The target is a PWI domain-containing protein from Acanthomorphata, and the sequence used may be a single domain of it. The site is a mostly helical, hydrophobic surface bordered by polar and charged residues.

Target sequence: MADLEQWVKDRLHDILGLSDRHVAQFIIGTARKSSSQQDFVSRLKQTGTIDIDQNVVAFAEELYEKVST

Starting design, an 80-residue minibinder: SLEEVRRRIERIRREIEEVRREVRRGRAMRVIRRRARRIVRRGRRTIDELDPDDEEGRELIWNINQLLLGVVLLVMAANN

Here is the predicted structure of the unmutated complex.
Amino acid sequence: MADLEQWVKDRLHDILGLSDRHVAQFIIGTARKSSSQQDFVSRLKQTGTIDIDQNVVAFAEELYEKVST
Amino acid sequence: SLEEVRRRIERIRREIEEVRREVRRGRAMRVIRRRARRIVRRGRRTIDELDPDDEEGRELIWNINQLLLGVVLLVMAANN
């Protein structure tokens, strides 16, 4: 849990220049509630702000794998 | 008040749409990241005002987190 949260926070810092514990915990929680990788990607699409691109899919796949193991 | 929080949420949503337009126009990533950081900080401050033990508070916290995740993903998609 702590290592996963830190990994996500590091990704947020790389993307935005800001790491936020609460956003990291929220996306991890979303991945954990997802029934599949495809379900997780679908939930991310529901944020309503993006056309999902390859970078977002790659991030989602990696996070889902880490949450699943 | 909860009414004030709902107005802040609507402001955050409008700001995210502005960021989306800037991304589509090809604005410099430095500008996009700065605007997105401002949105995240504003959302975070608003969440801190809400009571997580209150049902309406939890609902609004969830809504804000969805918006903040959305802007993070928007910036991620804009990065090459």

The binder meets the site mainly through helices 2 and 3. Each step makes substitutions in the parent, the best design so far. All structures and binding outcomes here are predicted, not measured.

## Step 1: N79T

Binder Asn79, at the end of helix 3, hydrogen-bonds through its backbone to target Asn55. The N79T change is predicted to be about neutral for binding, and the parent stays. Threonine keeps the bond, probably because a backbone contact depends little on the side chain.

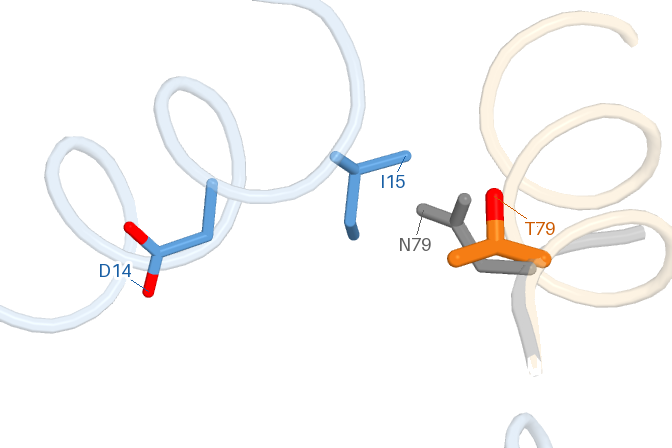
N79T near target Asp14 and Ile15, with the old side chain gray, the new one orange and target residues blue. Throughout, dashed lines are the polar contacts of just the one model drawn; the text counts only contacts that most of the models share.

## Step 2: L73E

Binder Leu73, in helix 3, rests against target Leu44. In the model, L73E appears to compromise binding and is dropped. Glutamate touches target Leu44 and Val56 and hydrogen-bonds to Thr47, but this probably fails to repay the cost of placing a charge among hydrophobic residues.

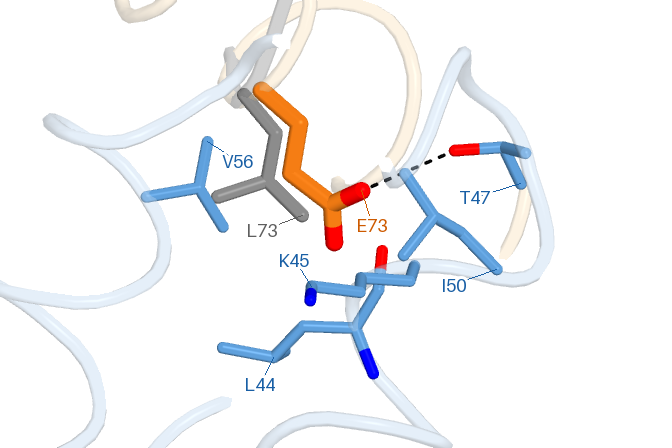
L73E with target Leu44, Thr47, Ile50 and Val56.

## Step 3: R44Y

Binder Arg44, in helix 2, lies against target His22 and hydrogen-bonds to it. R44Y seems to hurt predicted binding and is discarded. Tyrosine contacts target Asp20, His22 and Val23 without a hydrogen bond, suggesting that this edge rewards polar pairing over bulk.

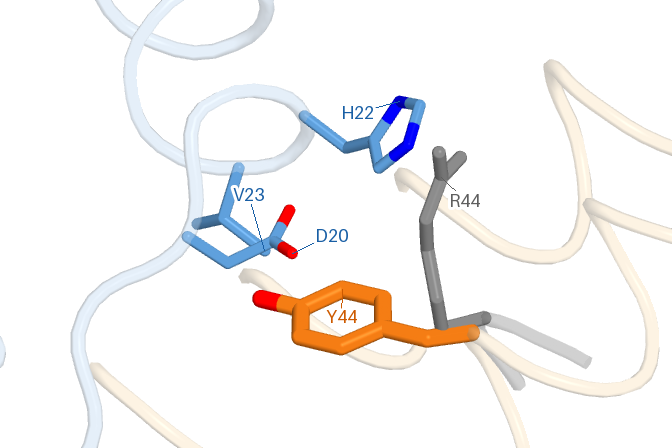
R44Y with target Asp20, His22 and Val23.

## Step 4: N65L

Binder Asn65, in helix 3, touches target Phe26. Against the parent, the computed outcome of N65L is positive for binding, and it is carried forward. Leucine covers target His22 as well as Phe26, while binder Arg44 loses its packing against His22. A nonpolar side chain likely suits these rings better than an amide.

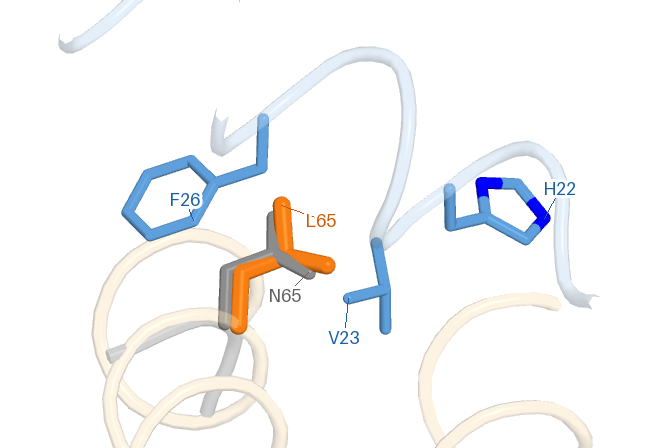
N65L with target His22, Val23 and Phe26.

## Step 5: Q66K+L73V

In helix 3, binder Gln66 touches target Phe26, and binder Leu73 now meets target Leu44 and Ile50. Following Q66K+L73V, the binder is predicted to bind far more weakly, so the parent stays. Lysine retains Phe26, while valine contacts target Leu44, Gly48 and Val56 but loses Ile50. The shorter valine may fill the pocket poorly, though neither substitution is isolated.

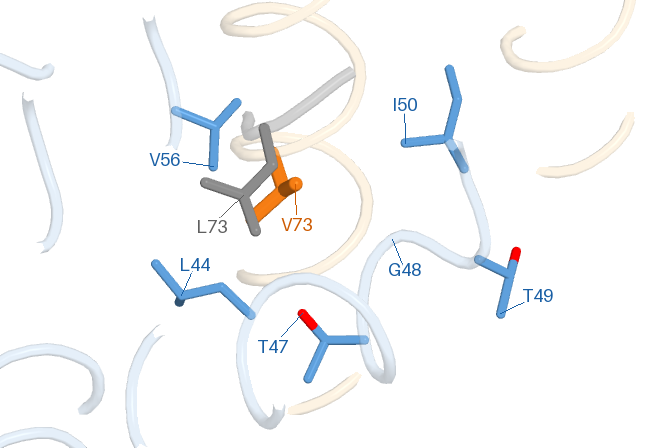
L73V with target Leu44, Gly48, Ile50 and Val56.

## Step 6: L69F

Binder Leu69, in helix 3, sits among target Phe26, Ile27 and Thr47. On this prediction, L69F would make binding much weaker, and it is dropped. Phenylalanine trades target Thr47 for Leu44, and binder Arg33 loses target Leu16. The larger ring may disturb how the binder seats.

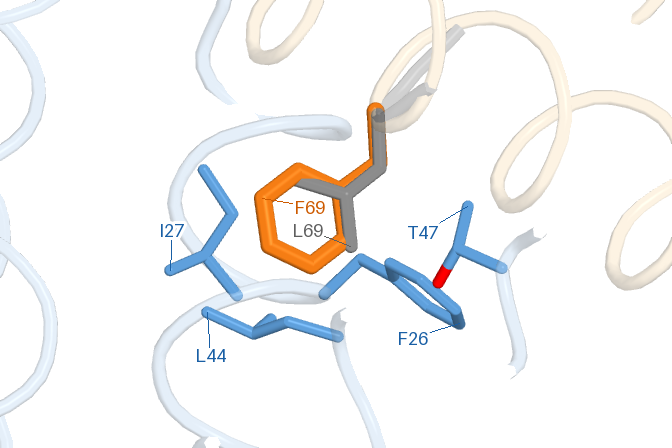
L69F with target Phe26, Ile27, Leu44 and Thr47.

## Step 7: L65I+L73F

Binder Leu65 covers target His22 and Phe26, and binder Leu73 meets target Leu44 and Ile50. The L65I+L73F change is predicted to hurt binding severely and is discarded. Both positions keep their partners, and phenylalanine adds target Val56 and Phe59. However, binder Arg33 loses its hydrogen bond to the target Ile15 backbone, and binder Gln66 leaves Phe26. Altered shape at either position could be responsible.

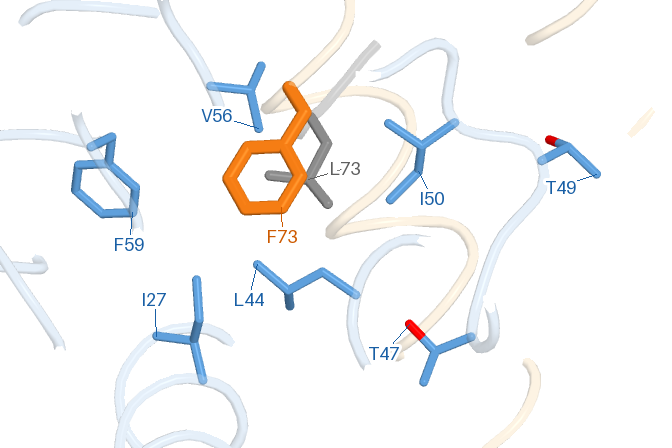
L73F with target Leu44, Ile50, Val56 and Phe59.

## Step 8: L69I+N80K

Binder Leu69 contacts target Phe26, Ile27 and Thr47, while the binder's terminal Asn80 hydrogen-bonds to target Asp53 and Asn55. As modelled, L69I+N80K appears to compromise binding greatly, and the parent stays. Isoleucine adds target Val23, and lysine replaces the hydrogen bonds with a salt bridge to Asp53. Either the changed branching or the lost bonds may outweigh these gains.

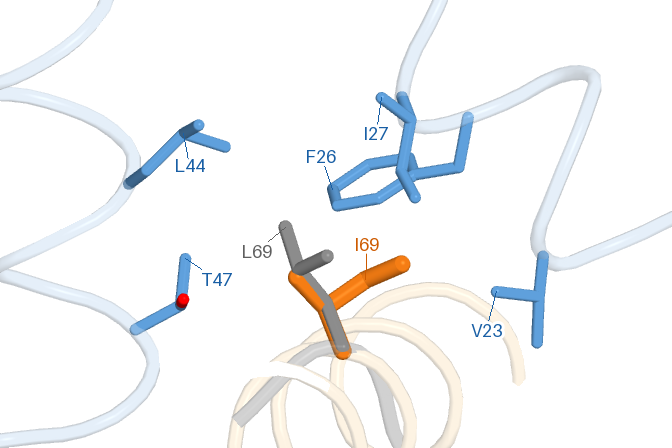
L69I with target Val23, Phe26, Ile27 and Thr47.

## Step 9: N63E

Binder Asn63, in helix 3, has no lasting contact with the target. N63E seems roughly binding-neutral in the prediction and is not kept. Glutamate also stays clear of the target, which probably explains the indifference.

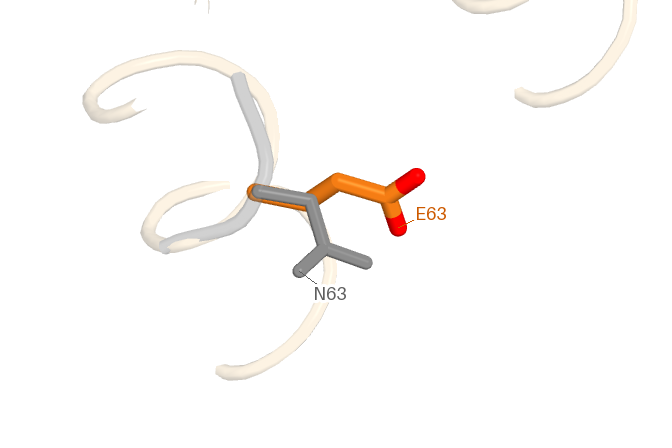
N63E, with no target residue near enough to draw.

## Step 10: M76N

Binder Met76, in helix 3, lies among target Ile15, Asn55, Val56 and Phe59. Relative to the parent, the computed outcome of M76N is strongly negative for binding, and it is dropped. Asparagine retains only Ile15, and binder Ala77 loses target Asp53. The short, polar side chain likely leaves a hydrophobic pocket underfilled.

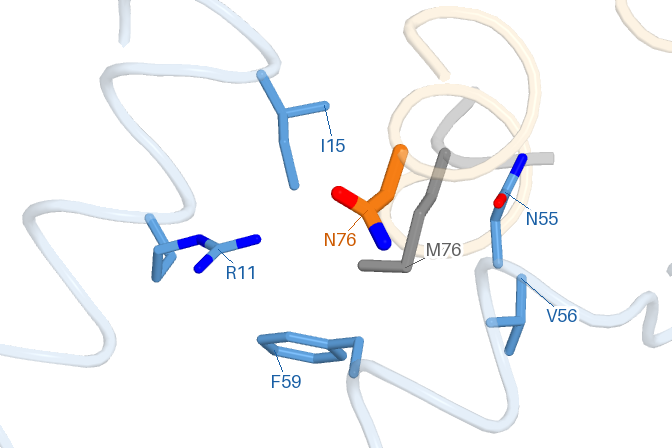
M76N with target Ile15, Asn55, Val56 and Phe59.

## Step 11: I16Y+M76N

Binder Ile16, in helix 1, grazes target Thr49, while binder Met76 occupies the pocket just described. Following I16Y+M76N, binding is expected to be far weaker, so the parent stays. Tyrosine contacts target Thr49 and Ile50 and hydrogen-bonds to the Thr49 backbone, and binder Arg20 gains a salt bridge to target Asp51. Asparagine reaches only target Ile15 and Phe59. The helix 1 gains apparently cannot offset M76N, which is costly alone.

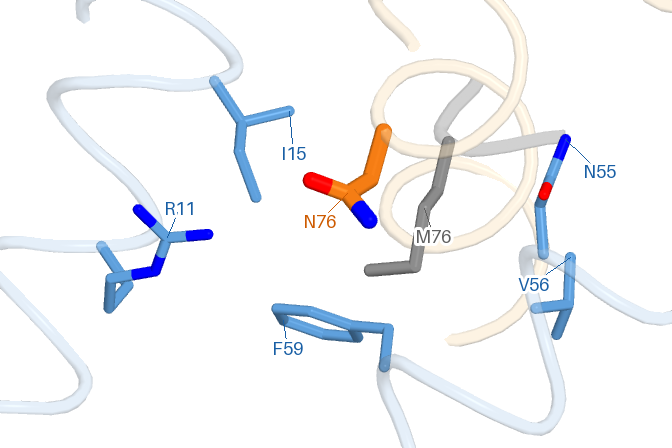
M76N with target Arg11, Ile15, Val56 and Phe59.

## Step 12: L68I+L73I

In helix 3, binder Leu68 touches target Val23, and binder Leu73 meets target Leu44 and Ile50. On this prediction, L68I+L73I would make binding weaker, and it is discarded. Those contacts persist, and position 73 adds target Gly48 and Val56, but binder Arg33 and Leu65 lose target Leu16 and His22, respectively. Branching nearer the backbone at either position may shift the fit.

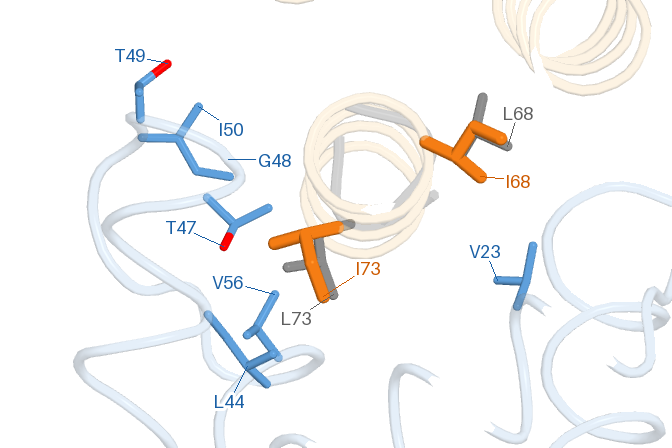
L68I+L73I with target Val23, Leu44, Ile50 and Val56.

## Step 13: V72Y

Binder Val72, in helix 3, touches target Leu12. The V72Y change is predicted to help binding and joins N65L in the parent. Tyrosine spans target Leu12, Ile15, Leu16 and Val23 and hydrogen-bonds to the Leu18 backbone. Binder Leu65 and Leu69 also reach Val23. The ring probably fills space that valine leaves empty, while its hydroxyl finds a polar partner.

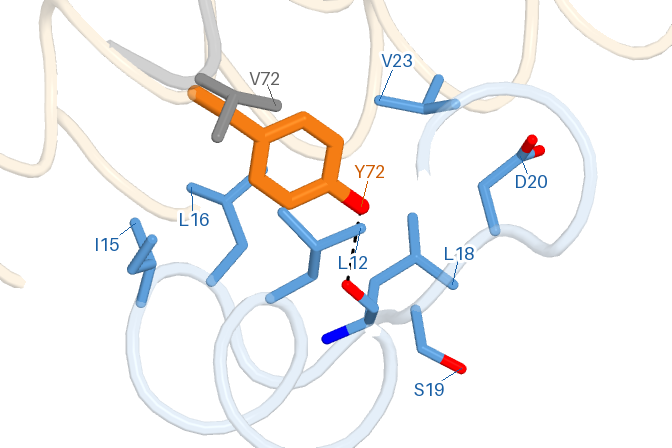
V72Y with target Leu12, Ile15, Leu16, Leu18 and Val23.

## Step 14: A77V

Binder Ala77, in helix 3, rests against target Asp53. In the model, A77V appears about neutral and is not kept. Valine adds target Ile50, a contact perhaps too peripheral to matter.

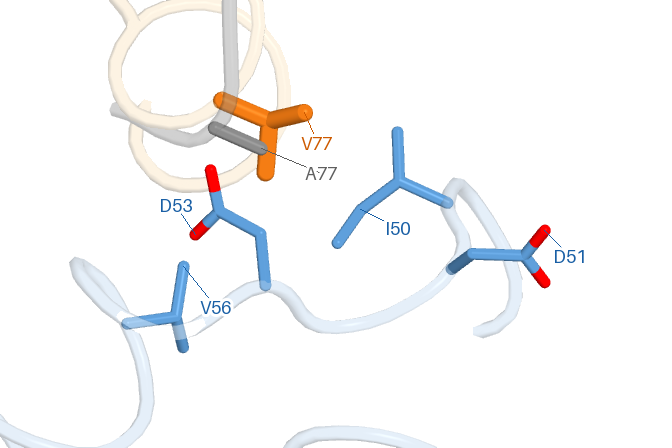
A77V with target Ile50 and Asp53.

## Step 15: R44S+V71L

Binder Arg44 now forms a salt bridge with target Asp20, while binder Val71, in helix 3, makes no consistent target contact. R44S+V71L seems to help predicted binding, and both substitutions are carried forward. Serine hydrogen-bonds to Asp20, and leucine remains off the interface. Binder Ile47 gains target His22, and binder Asp48 forms a salt bridge with target Arg21. The smaller serine may let helix 2 settle closer, but its contribution cannot be separated from that of V71L.

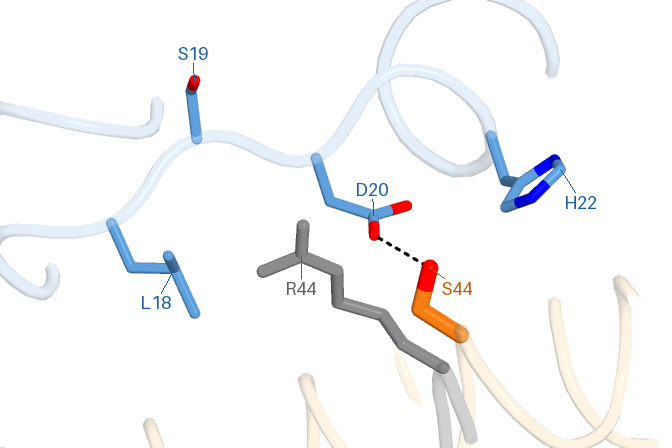
R44S with target Asp20 and His22.

## Step 16: R41Q

Binder Arg41, in helix 2, only brushes target Leu18. The computed outcome of R41Q is essentially flat for binding, and the parent stays. Glutamine makes equally marginal contact, suggesting that this position contributes little.

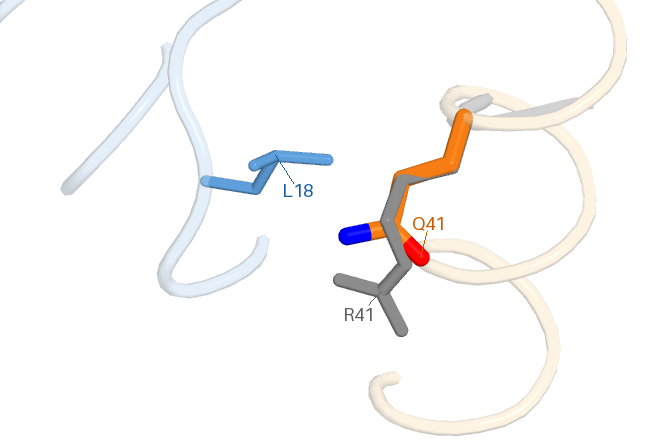
R41Q with target Leu18.

## Step 17: R37L+A77K

Binder Arg37, in helix 2, lies across target Leu16 and Leu18 and hydrogen-bonds to the Leu16 backbone. Binder Ala77 touches target Asp53. Following R37L+A77K, the binder is predicted to bind more weakly, and the pair is dropped. Leucine retains only Leu18, and lysine touches Asp53 without a salt bridge. The lost arginine contacts are a plausible cause, although neither substitution is tested alone.

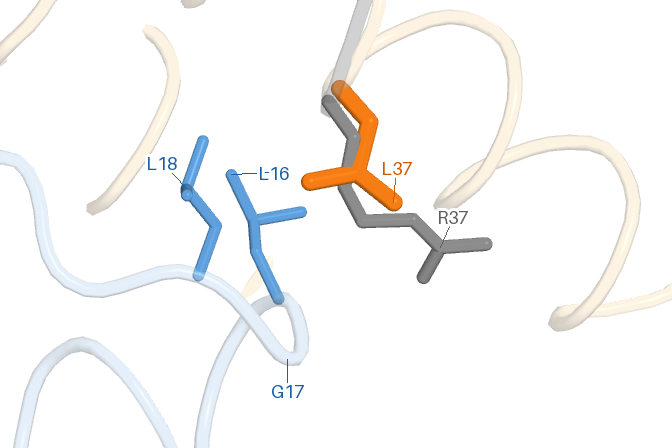
R37L with target Leu16, Gly17 and Leu18.

## Step 18: V40W

Binder Val40, in helix 2, sits against target Leu18 and Asp20. On this prediction, V40W would make binding much weaker, and it is discarded. Tryptophan adds target Leu16 and Val23 and hydrogen-bonds to Asp20. Binder Arg33 and Ala36 lose Leu16, however, and binder Ser44 loses its bond to Asp20, suggesting that the large ring displaces its neighbours.

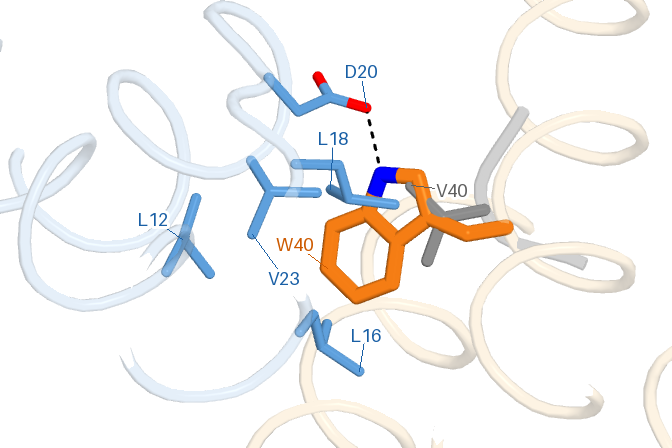
V40W with target Leu16, Leu18, Asp20 and Val23.

## Final design

The best design carries R44S+N65L+V71L+V72Y. It is predicted to bind far better than the starting design, and its interface is modelled with confidence.

Final sequence: SLEEVRRRIERIRREIEEVRREVRRGRAMRVIRRRARRIVRRGSRTIDELDPDDEEGRELIWNILQLLLGLYLLVMAANN

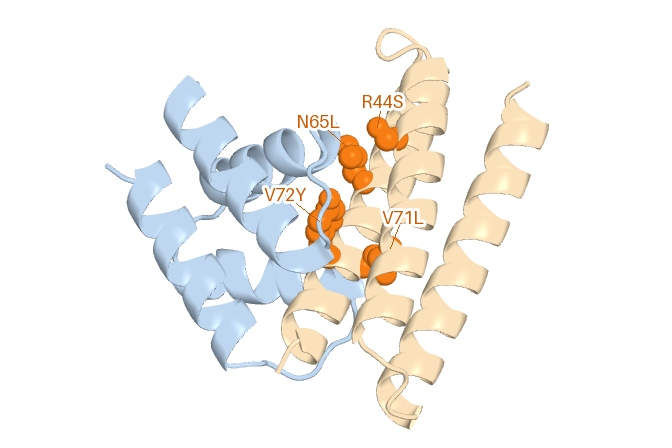
The final complex, with the target pale blue, the binder pale orange and side chains that differ from the start as orange spheres.

## What the target favors

The predictions favor a hydrophobic face on binder helix 3. Leucines at 65 and 69 cover target Val23 and Phe26, leucine at 73 meets target Leu44, and methionine at 76 reaches target Ile15, Val56 and Phe59. Position 72 benefits from tyrosine, which combines broad nonpolar contact with a hydrogen bond to the target backbone.

On helix 2, they favor a compact residue at 40 and polar partners for the edge of the site. Arginine at 37 bonds to the target Leu16 backbone and serine at 44 to target Asp20, although support for both comes from paired substitutions.

They disfavor a negative charge at binder position 73, a short polar residue at 76, and the aromatic replacements tried at 40, 44 and 69. Every variant replacing leucine at 69 or 73 fares worse, even when it touches more of the target, so shape appears to matter more than added contact.